# Nanobody binding to a Lactobacillus helicase C-terminal domain protein

The binder covers a largely helical surface of a Lactobacillus helicase C-terminal domain protein, where tyrosines and aliphatic side chains lie beside glutamates and neighbouring loops. All structures and binding outcomes here are computed predictions, not measurements.

Target: MIKQIKQILDMKKPLLIFVPRIKELPAYEEYISSIFKASKIVSVYAGDKDRQAKVASFRKREIDILLTTTILERGVTFKHVQVIVIAADDPIYNTPSLVQIAGRVGRSADDRDGLVLFCYHKYTKSIREAMRQIRMMNR

Starting nanobody: QVQLQESGGGLVQAGGSLRLSCAASGNPDDTLLIGWYRQAPGKEREFVAAILLSYLTNYADSVKGRFTISRDNAKNTVYLQMNSLKPEDTAVYYCASKGRKYWGQGTQVTVSS

Computed backbone of the complex, before any changes:
């Protein structure tokens, strides 16, 4: 995981990291910030009153890494965004949610190197089925 | 509030091993990320290792391959296994949590050549 984050930041691409639980979000933010001290890292959650401003700053490349527990604006993609899902084996994630999260990656005919990384300890049926559906959508 | 108590420091010969413990108590949401830091005399406190929950770890380059951080969630205790110790590892070792707001009192590690 850390190696992939470093590669994305070195390429100056925006990174969206999904965290399964709101109460763990500050600890993940601190952990990643302690490793990537030069990067601007912000977290957002569903009840966050600053959510729209944080998302706007991320779209403007003013924030390098956005950590979120929630699927952001429906139907909106971020150009060149890379996606990491931490603890993708957490029971809070199911196949539809993992597929929807993976759909956030910014891909175009000019940039086909968009990353979707699922981090897990157990290769669950939900992860396997989500990866199958994602591969079928990408052909 | 969080209280952190280090233990396991001591005097050891170069090439030896030592295991430090950081017992954490108080608000569990403030102890999810625990890090080890060290300070040699006349030097700034430096990062050694950190663990998030029980599995996400990070190490300073100077200790990679020699030190291992781990966590016992039932005891809410973080361990630092220090192998192949060198004289330059001599320092007071501190554990910290919640953006380095809470610190333990420190434990002395002395590595003789």
């Amino acid at each position: 995981m850390i190696k992939q984050i470093k590669q994305i930041l070195d390429m100056k691409k925006p990174l969206l990291i999904f965290v399964p639980r709101i109460k763990e979000l500050p600890a993940y933010e601190e952990y990643i910030s302690s490793i990537f001290k030069a990067s601007k890292i912000v977290s957002v959650y569903a009840g966050d009153k600053d959510r729209q401003a944080k998302v706007a700053s991320f779209r403007k490349r003013e924030i390098d890494i956005l950590l979120t527990t929630t699927i952001l604006e429906r139907g909106v993609t971020f150009k060149h965004v890379q996606v990491i899902v931490i603890a993708a084996d957490d029971p809070i994630y199911n196949t539809p949610s993992l597929v929807q999260i993976a759909g956030r990656v910014g891909r175009s005919a000019d940039d086909r190197d968009g990353l979707v990384l699922f981090c897990y300890h157990k290769y669950t049926k939900s992860i396997r089925e989500a990866m199958r559906q994602i591969r079928m959508m990408n052909r | 509030q969080v209280q952190l108590q280090e233990s396991g420091g001591g005097l050891v010969q170069a090439g030896g091993s030592l295991r430090l413990s950081c017992a954490a108590s108080g608000n569990p949401d403030d102890t999810l990320l625990i890090g080890w830091y060290r300070q040699a005399p006349g030097k700034e406190r430096e990062f050694v290792a950190a663990i998030l929950l029980s599995y996400l770890t990070n190490y300073a380059d100077s200790v990679k391959g020699r030190f291992t951080i781990s966590r016992d969630n039932a005891k809410n205790t973080v361990y630092l296994q220090m192998n192949s110790l060198k004289p330059e590892d001599t320092a007071v070792y501190y554990c910290a949590s919640k953006g380095r707001k809470y610190w333990g009192q420190g434990t002395q590690v002395t590595v003789s050549s």

Numbering is sequential along each chain, not an antibody scheme. Initially, the binder's CDR2 lies over target Y28 and Y31, CDR1 touches the same helix, and the CDR3 backbone hydrogen-bonds to target E30. Each mutant is built on and compared with the baseline, the best design so far.

## 1. L52E, L56I and G99A

After L52E, L56I and G99A, the binder is predicted to hold the target more loosely than the baseline does. Both CDR2 leucines normally rest against target Y28 and Y31, while binder G99 bonds to target E30. The mutant has no reliable placement. Burying a charge at 52 may be costly, but the changes are not separated.

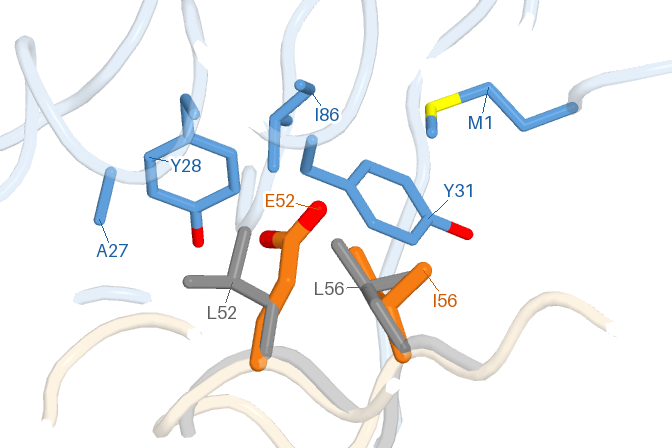
L56I and L52E laid onto the earlier pose, with old side chains gray, new ones orange, and target residues including Y28 and Y31 blue. Throughout, dashed lines are the polar contacts of just the one model drawn; the discussion ignores those that don't recur across predictions.

## 2. N58L

Given N58L, the mutant is expected to surpass the baseline in binding. This CDR2 position goes from touching target Y31 and I35 to I35 alone, a plausible nonpolar partner for leucine. Binder L56 leaves target Y28, and binder Y55 moves its hydrogen bond from there to the target's A87 backbone, so the gain may not be purely local. N58L enters the baseline.

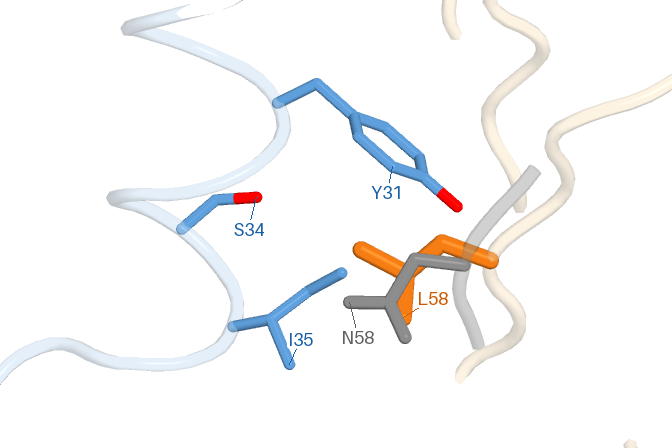
N58L beside target Y31, S34 and I35.

## 3. L33Y, Y55G and G99K

Spanning all three CDRs, L33Y, Y55G and G99K greatly weaken predicted binding. In the baseline, binder L33 meets target E30 and Y31, binder Y55 lies against target Y120 and H121, and binder G99 bonds to target E30. Removing the ring at 55 or crowding 33 could explain why no dependable complex emerges.

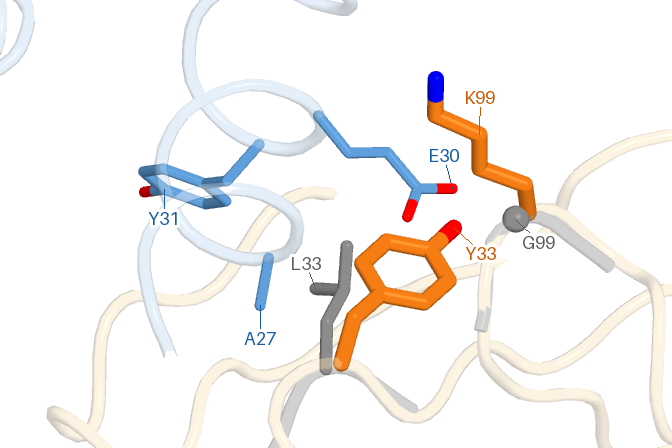
L33Y and G99K laid onto the earlier pose near target A27, E30 and Y31.

## 4. L58I

The binder is altered by L58I, and its modelled grip loosens. Isoleucine keeps the contact with target I35 and adds Y31, while binder L33 loses that same tyrosine. Branching nearer the backbone may disturb the neighbouring fit, so L58 stays.

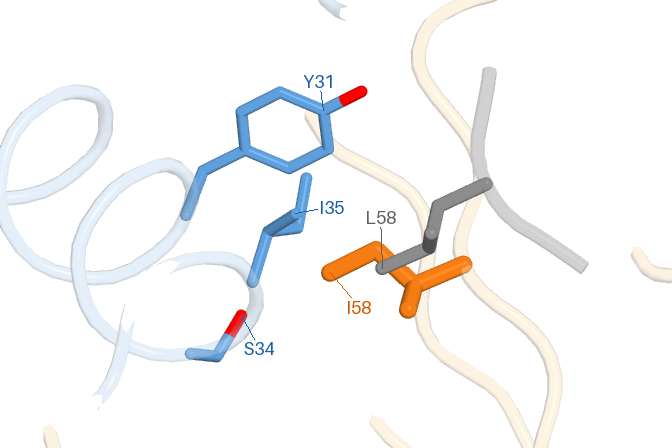
L58I beside target Y31, S34 and I35.

## 5. L52F

After L52F, the computed hold on the target is far looser than the baseline's. Binder L52 nestles against target A27, Y28 and Y31, whereas the mutant cannot be placed with confidence. Phenylalanine is also hydrophobic, which suggests that size or shape is the problem.

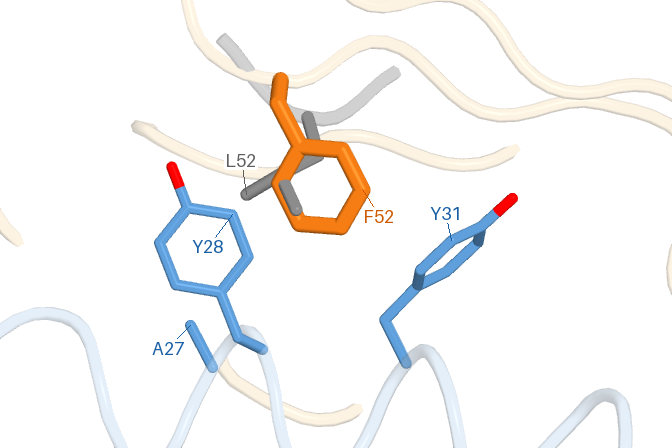
L52F against target A27, Y28 and Y31.

## 6. D29T and L52F

Given D29T and L52F, the mutant is expected to fall far short of the baseline in binding. Threonine removes a CDR1 negative charge beside target K23, and the new contacts are uncertain. Since L52F alone causes a large drop, this says little about D29T.

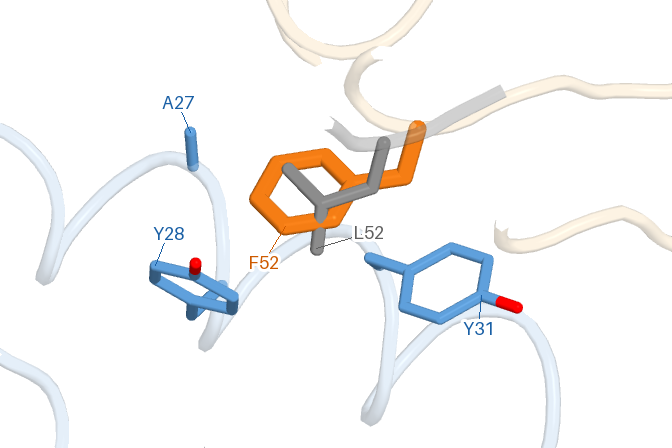
L52F in the double mutant, with target A27, Y28 and Y31.

## 7. L53F

In CDR2, L53F leaves predicted binding about as it is. The ring retains leucine's contact with target Y28 and also reaches E24. There seems to be room for it, but extra contact brings no clear benefit, and the baseline keeps L53.

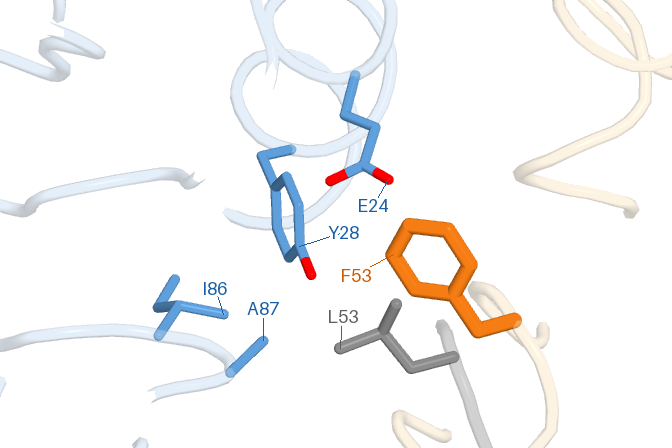
L53F near target E24, Y28, I86 and A87.

## 8. Y55N

The binder is altered by Y55N, and its predicted grip loosens sharply. Tyrosine hydrogen-bonds to the target's A87 backbone and leans on target Y120 and H121. The mutant has no convincing pose, perhaps because asparagine, though polar, lacks that reach and broad face.

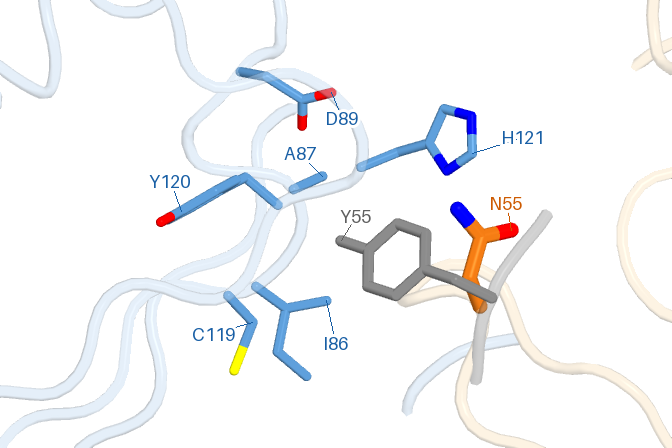
Y55N laid onto the earlier pose near target A87, Y120 and H121.

## 9. Y55R

After Y55R, the binder is predicted to hold on much more loosely than the baseline. No trustworthy contacts replace those with target A87, Y120 and H121. Arginine is long and donates hydrogen bonds, so those traits apparently cannot substitute for a neutral aromatic ring with a hydroxyl.

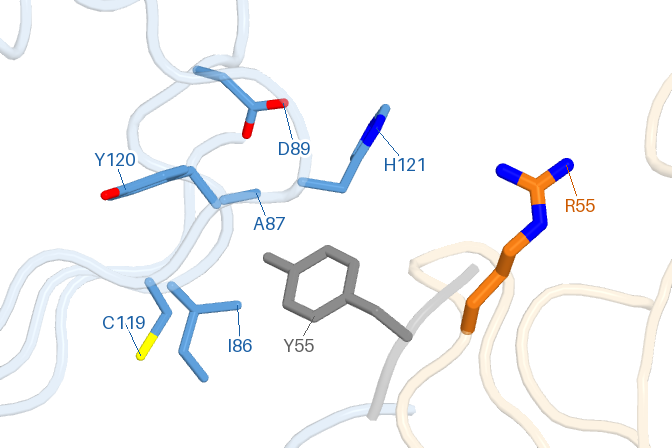
Y55R near target A87, D89, Y120 and H121.

## 10. D29V

Given D29V, expected binding falls well below the baseline's. Binder D29 sits against target K23, and with valine the binder's placement becomes uncertain. Lost charge complementarity or an altered CDR1 shape may be responsible, although the baseline shows no salt bridge here.

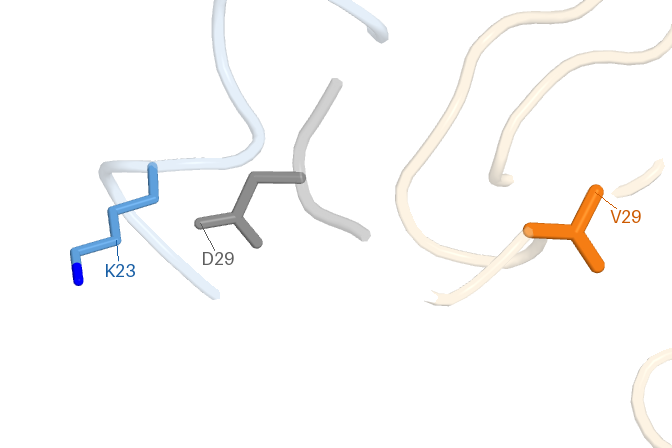
D29V laid onto the earlier pose beside target K23.

## 11. S54T and G99K

In CDR2 and CDR3, S54T and G99K together strengthen predicted binding. Lysine preserves the backbone hydrogen bond to target E30 and adds packing against it, bringing a positive side chain to an acidic one. Binder S54 only grazes target H121, and T54 has no steady partner. Binder Y55 and L56 also regain their contacts with target Y28. Neither change is tested alone, and both enter the baseline.

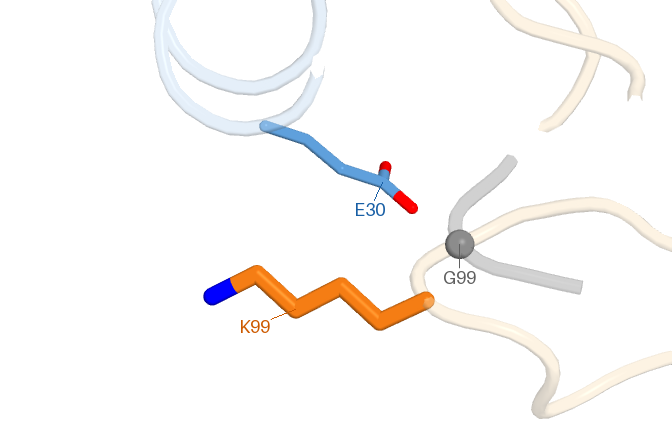
G99K beside target E30.

## 12. D29N, L32F and K98I

The binder is altered by D29N, L32F and K98I, and its computed grip becomes far weaker. Beforehand, binder D29 meets target K23, binder L32 touches target E24 and A27, and binder K98 brushes target E30. The mutant removes charges near opposite ones and adds bulk against the helix, but without a reliable pose the cause remains open.

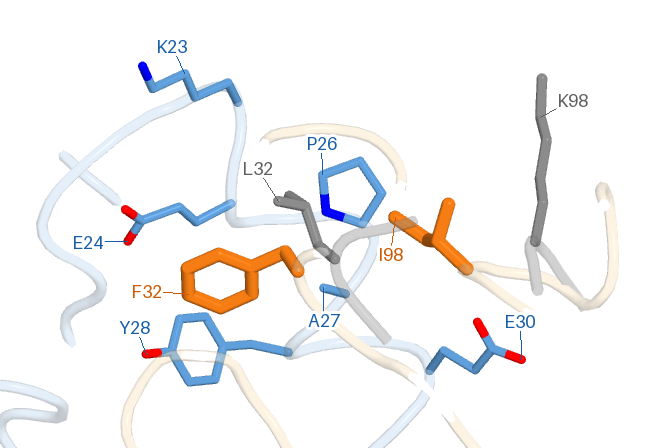
L32F and K98I near target E24, A27 and E30.

## 13. Y55V, L56Y and L58P

After Y55V, L56Y and L58P, the modelled hold is far looser than the baseline's. Valine cannot make binder Y55's hydrogen bond to target Y28. Tyrosine may crowd the space binder L56 fills among target M1, Y28 and Y31, and proline may distort the binder's backbone near target I35. No clear arrangement emerges to distinguish these explanations.

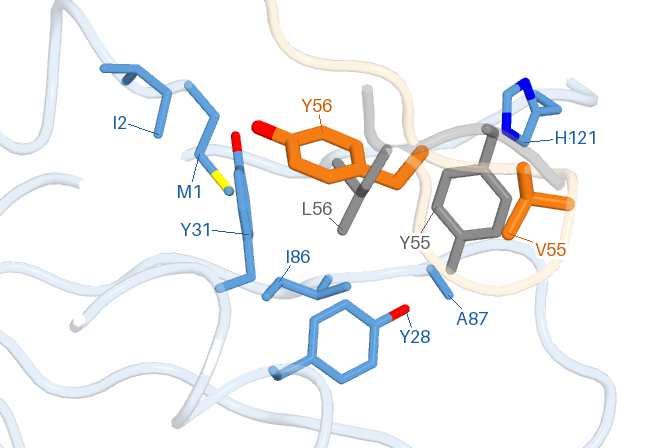
L56Y and Y55V among target M1, Y28, Y31 and H121.

## 14. D29F, L33D and Y55I

Given D29F, L33D and Y55I, the mutant is expected to bind far less well than the baseline. It gives up the acid beside target K23 and the hydroxyl bonded to target Y28, and puts a negative charge where leucine touches target E30 and Y31. Any of these could hurt, and the new contacts are unresolved.

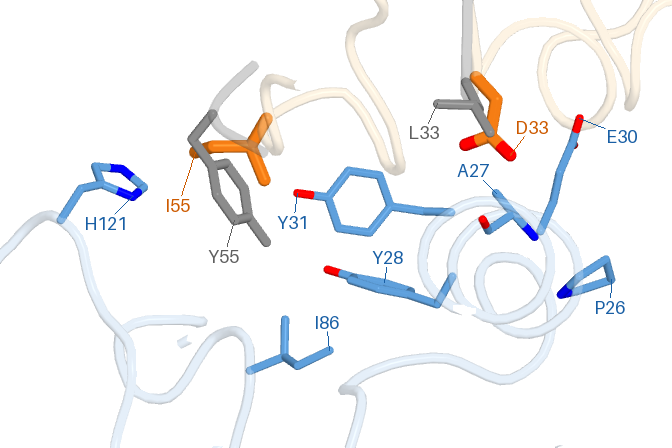
Y55I and L33D laid onto the earlier pose near target Y28, E30, Y31 and H121.

## 15. L33Y

In CDR1, L33Y alone greatly weakens predicted binding. Leucine fits against target E30 and Y31, while the tyrosine mutant finds no dependable position. The larger, more polar ring probably fits poorly against this part of the helix.

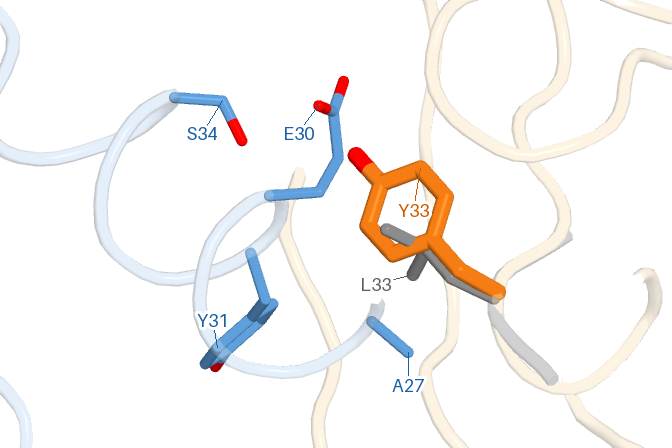
L33Y beside target A27, E30, Y31 and S34.

## 16. L53F, L58N and R100K

The binder is altered by L53F, L58N and R100K, and its predicted grip tightens. Binder position 53 extends from target Y28 to E24 and A27 as well. The restored N58 trades target I35 for contact with I2 and a hydrogen bond to Y31. Binder R100 skims target E30, whereas K100 has no lasting contact.

Elsewhere, binder T54 gains a backbone hydrogen bond to target H121, and binder Y55 gains packing against target I86 and A87. Binder D29 and L32 let go of target K23, E24 and A27. Because L53F alone makes little difference and leucine outperforms asparagine at 58 earlier, the benefit may depend on the combination or its background. All three changes are kept.

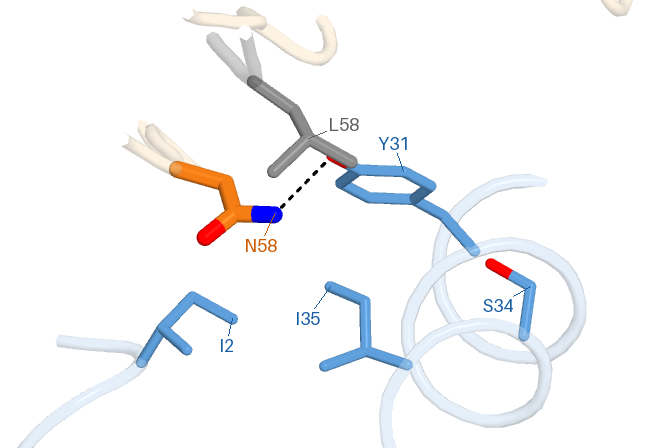
L58N among target I2, Y31, S34 and I35.

## The resulting design

Mutant 16 is the best overall: QVQLQESGGGLVQAGGSLRLSCAASGNPDDTLLIGWYRQAPGKEREFVAAILFTYLTNYADSVKGRFTISRDNAKNTVYLQMNSLKPEDTAVYYCASKKKKYWGQGTQVTVSS

It differs from the start by L53F, S54T, G99K and R100K. It is predicted to bind far better, with moderate confidence in the modelled interface.

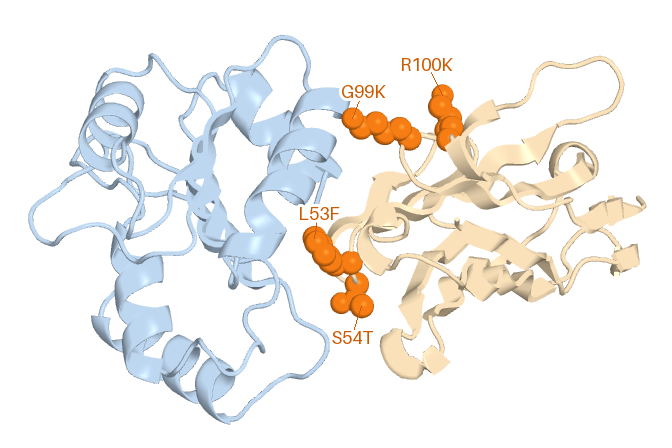
The whole final complex, with the target pale blue, the binder pale orange, and side chains that differ from the start as orange spheres.

## What this target wants

The predictions favor a hydrophobic CDR2 centred on target Y28 and Y31, with leucines at binder 52 and 56, supported by CDR1 L33. Phenylalanine fits at binder 53. Binder 55 favors tyrosine, which finally lies among target I86, A87, Y120 and H121 and hydrogen-bonds to target D89.

Polar partners complete the best model: binder T54 bonds to target H121, binder N58 bonds to target Y31, and binder K99 forms a salt bridge with target E30. The choice of leucine or asparagine at 58 appears to depend on context.

The predictions argue against phenylalanine at binder 52, tyrosine at 33, isoleucine at 58 and replacing Y55. They also disfavor valine at binder 29, even though D29 no longer contacts the target in the final model.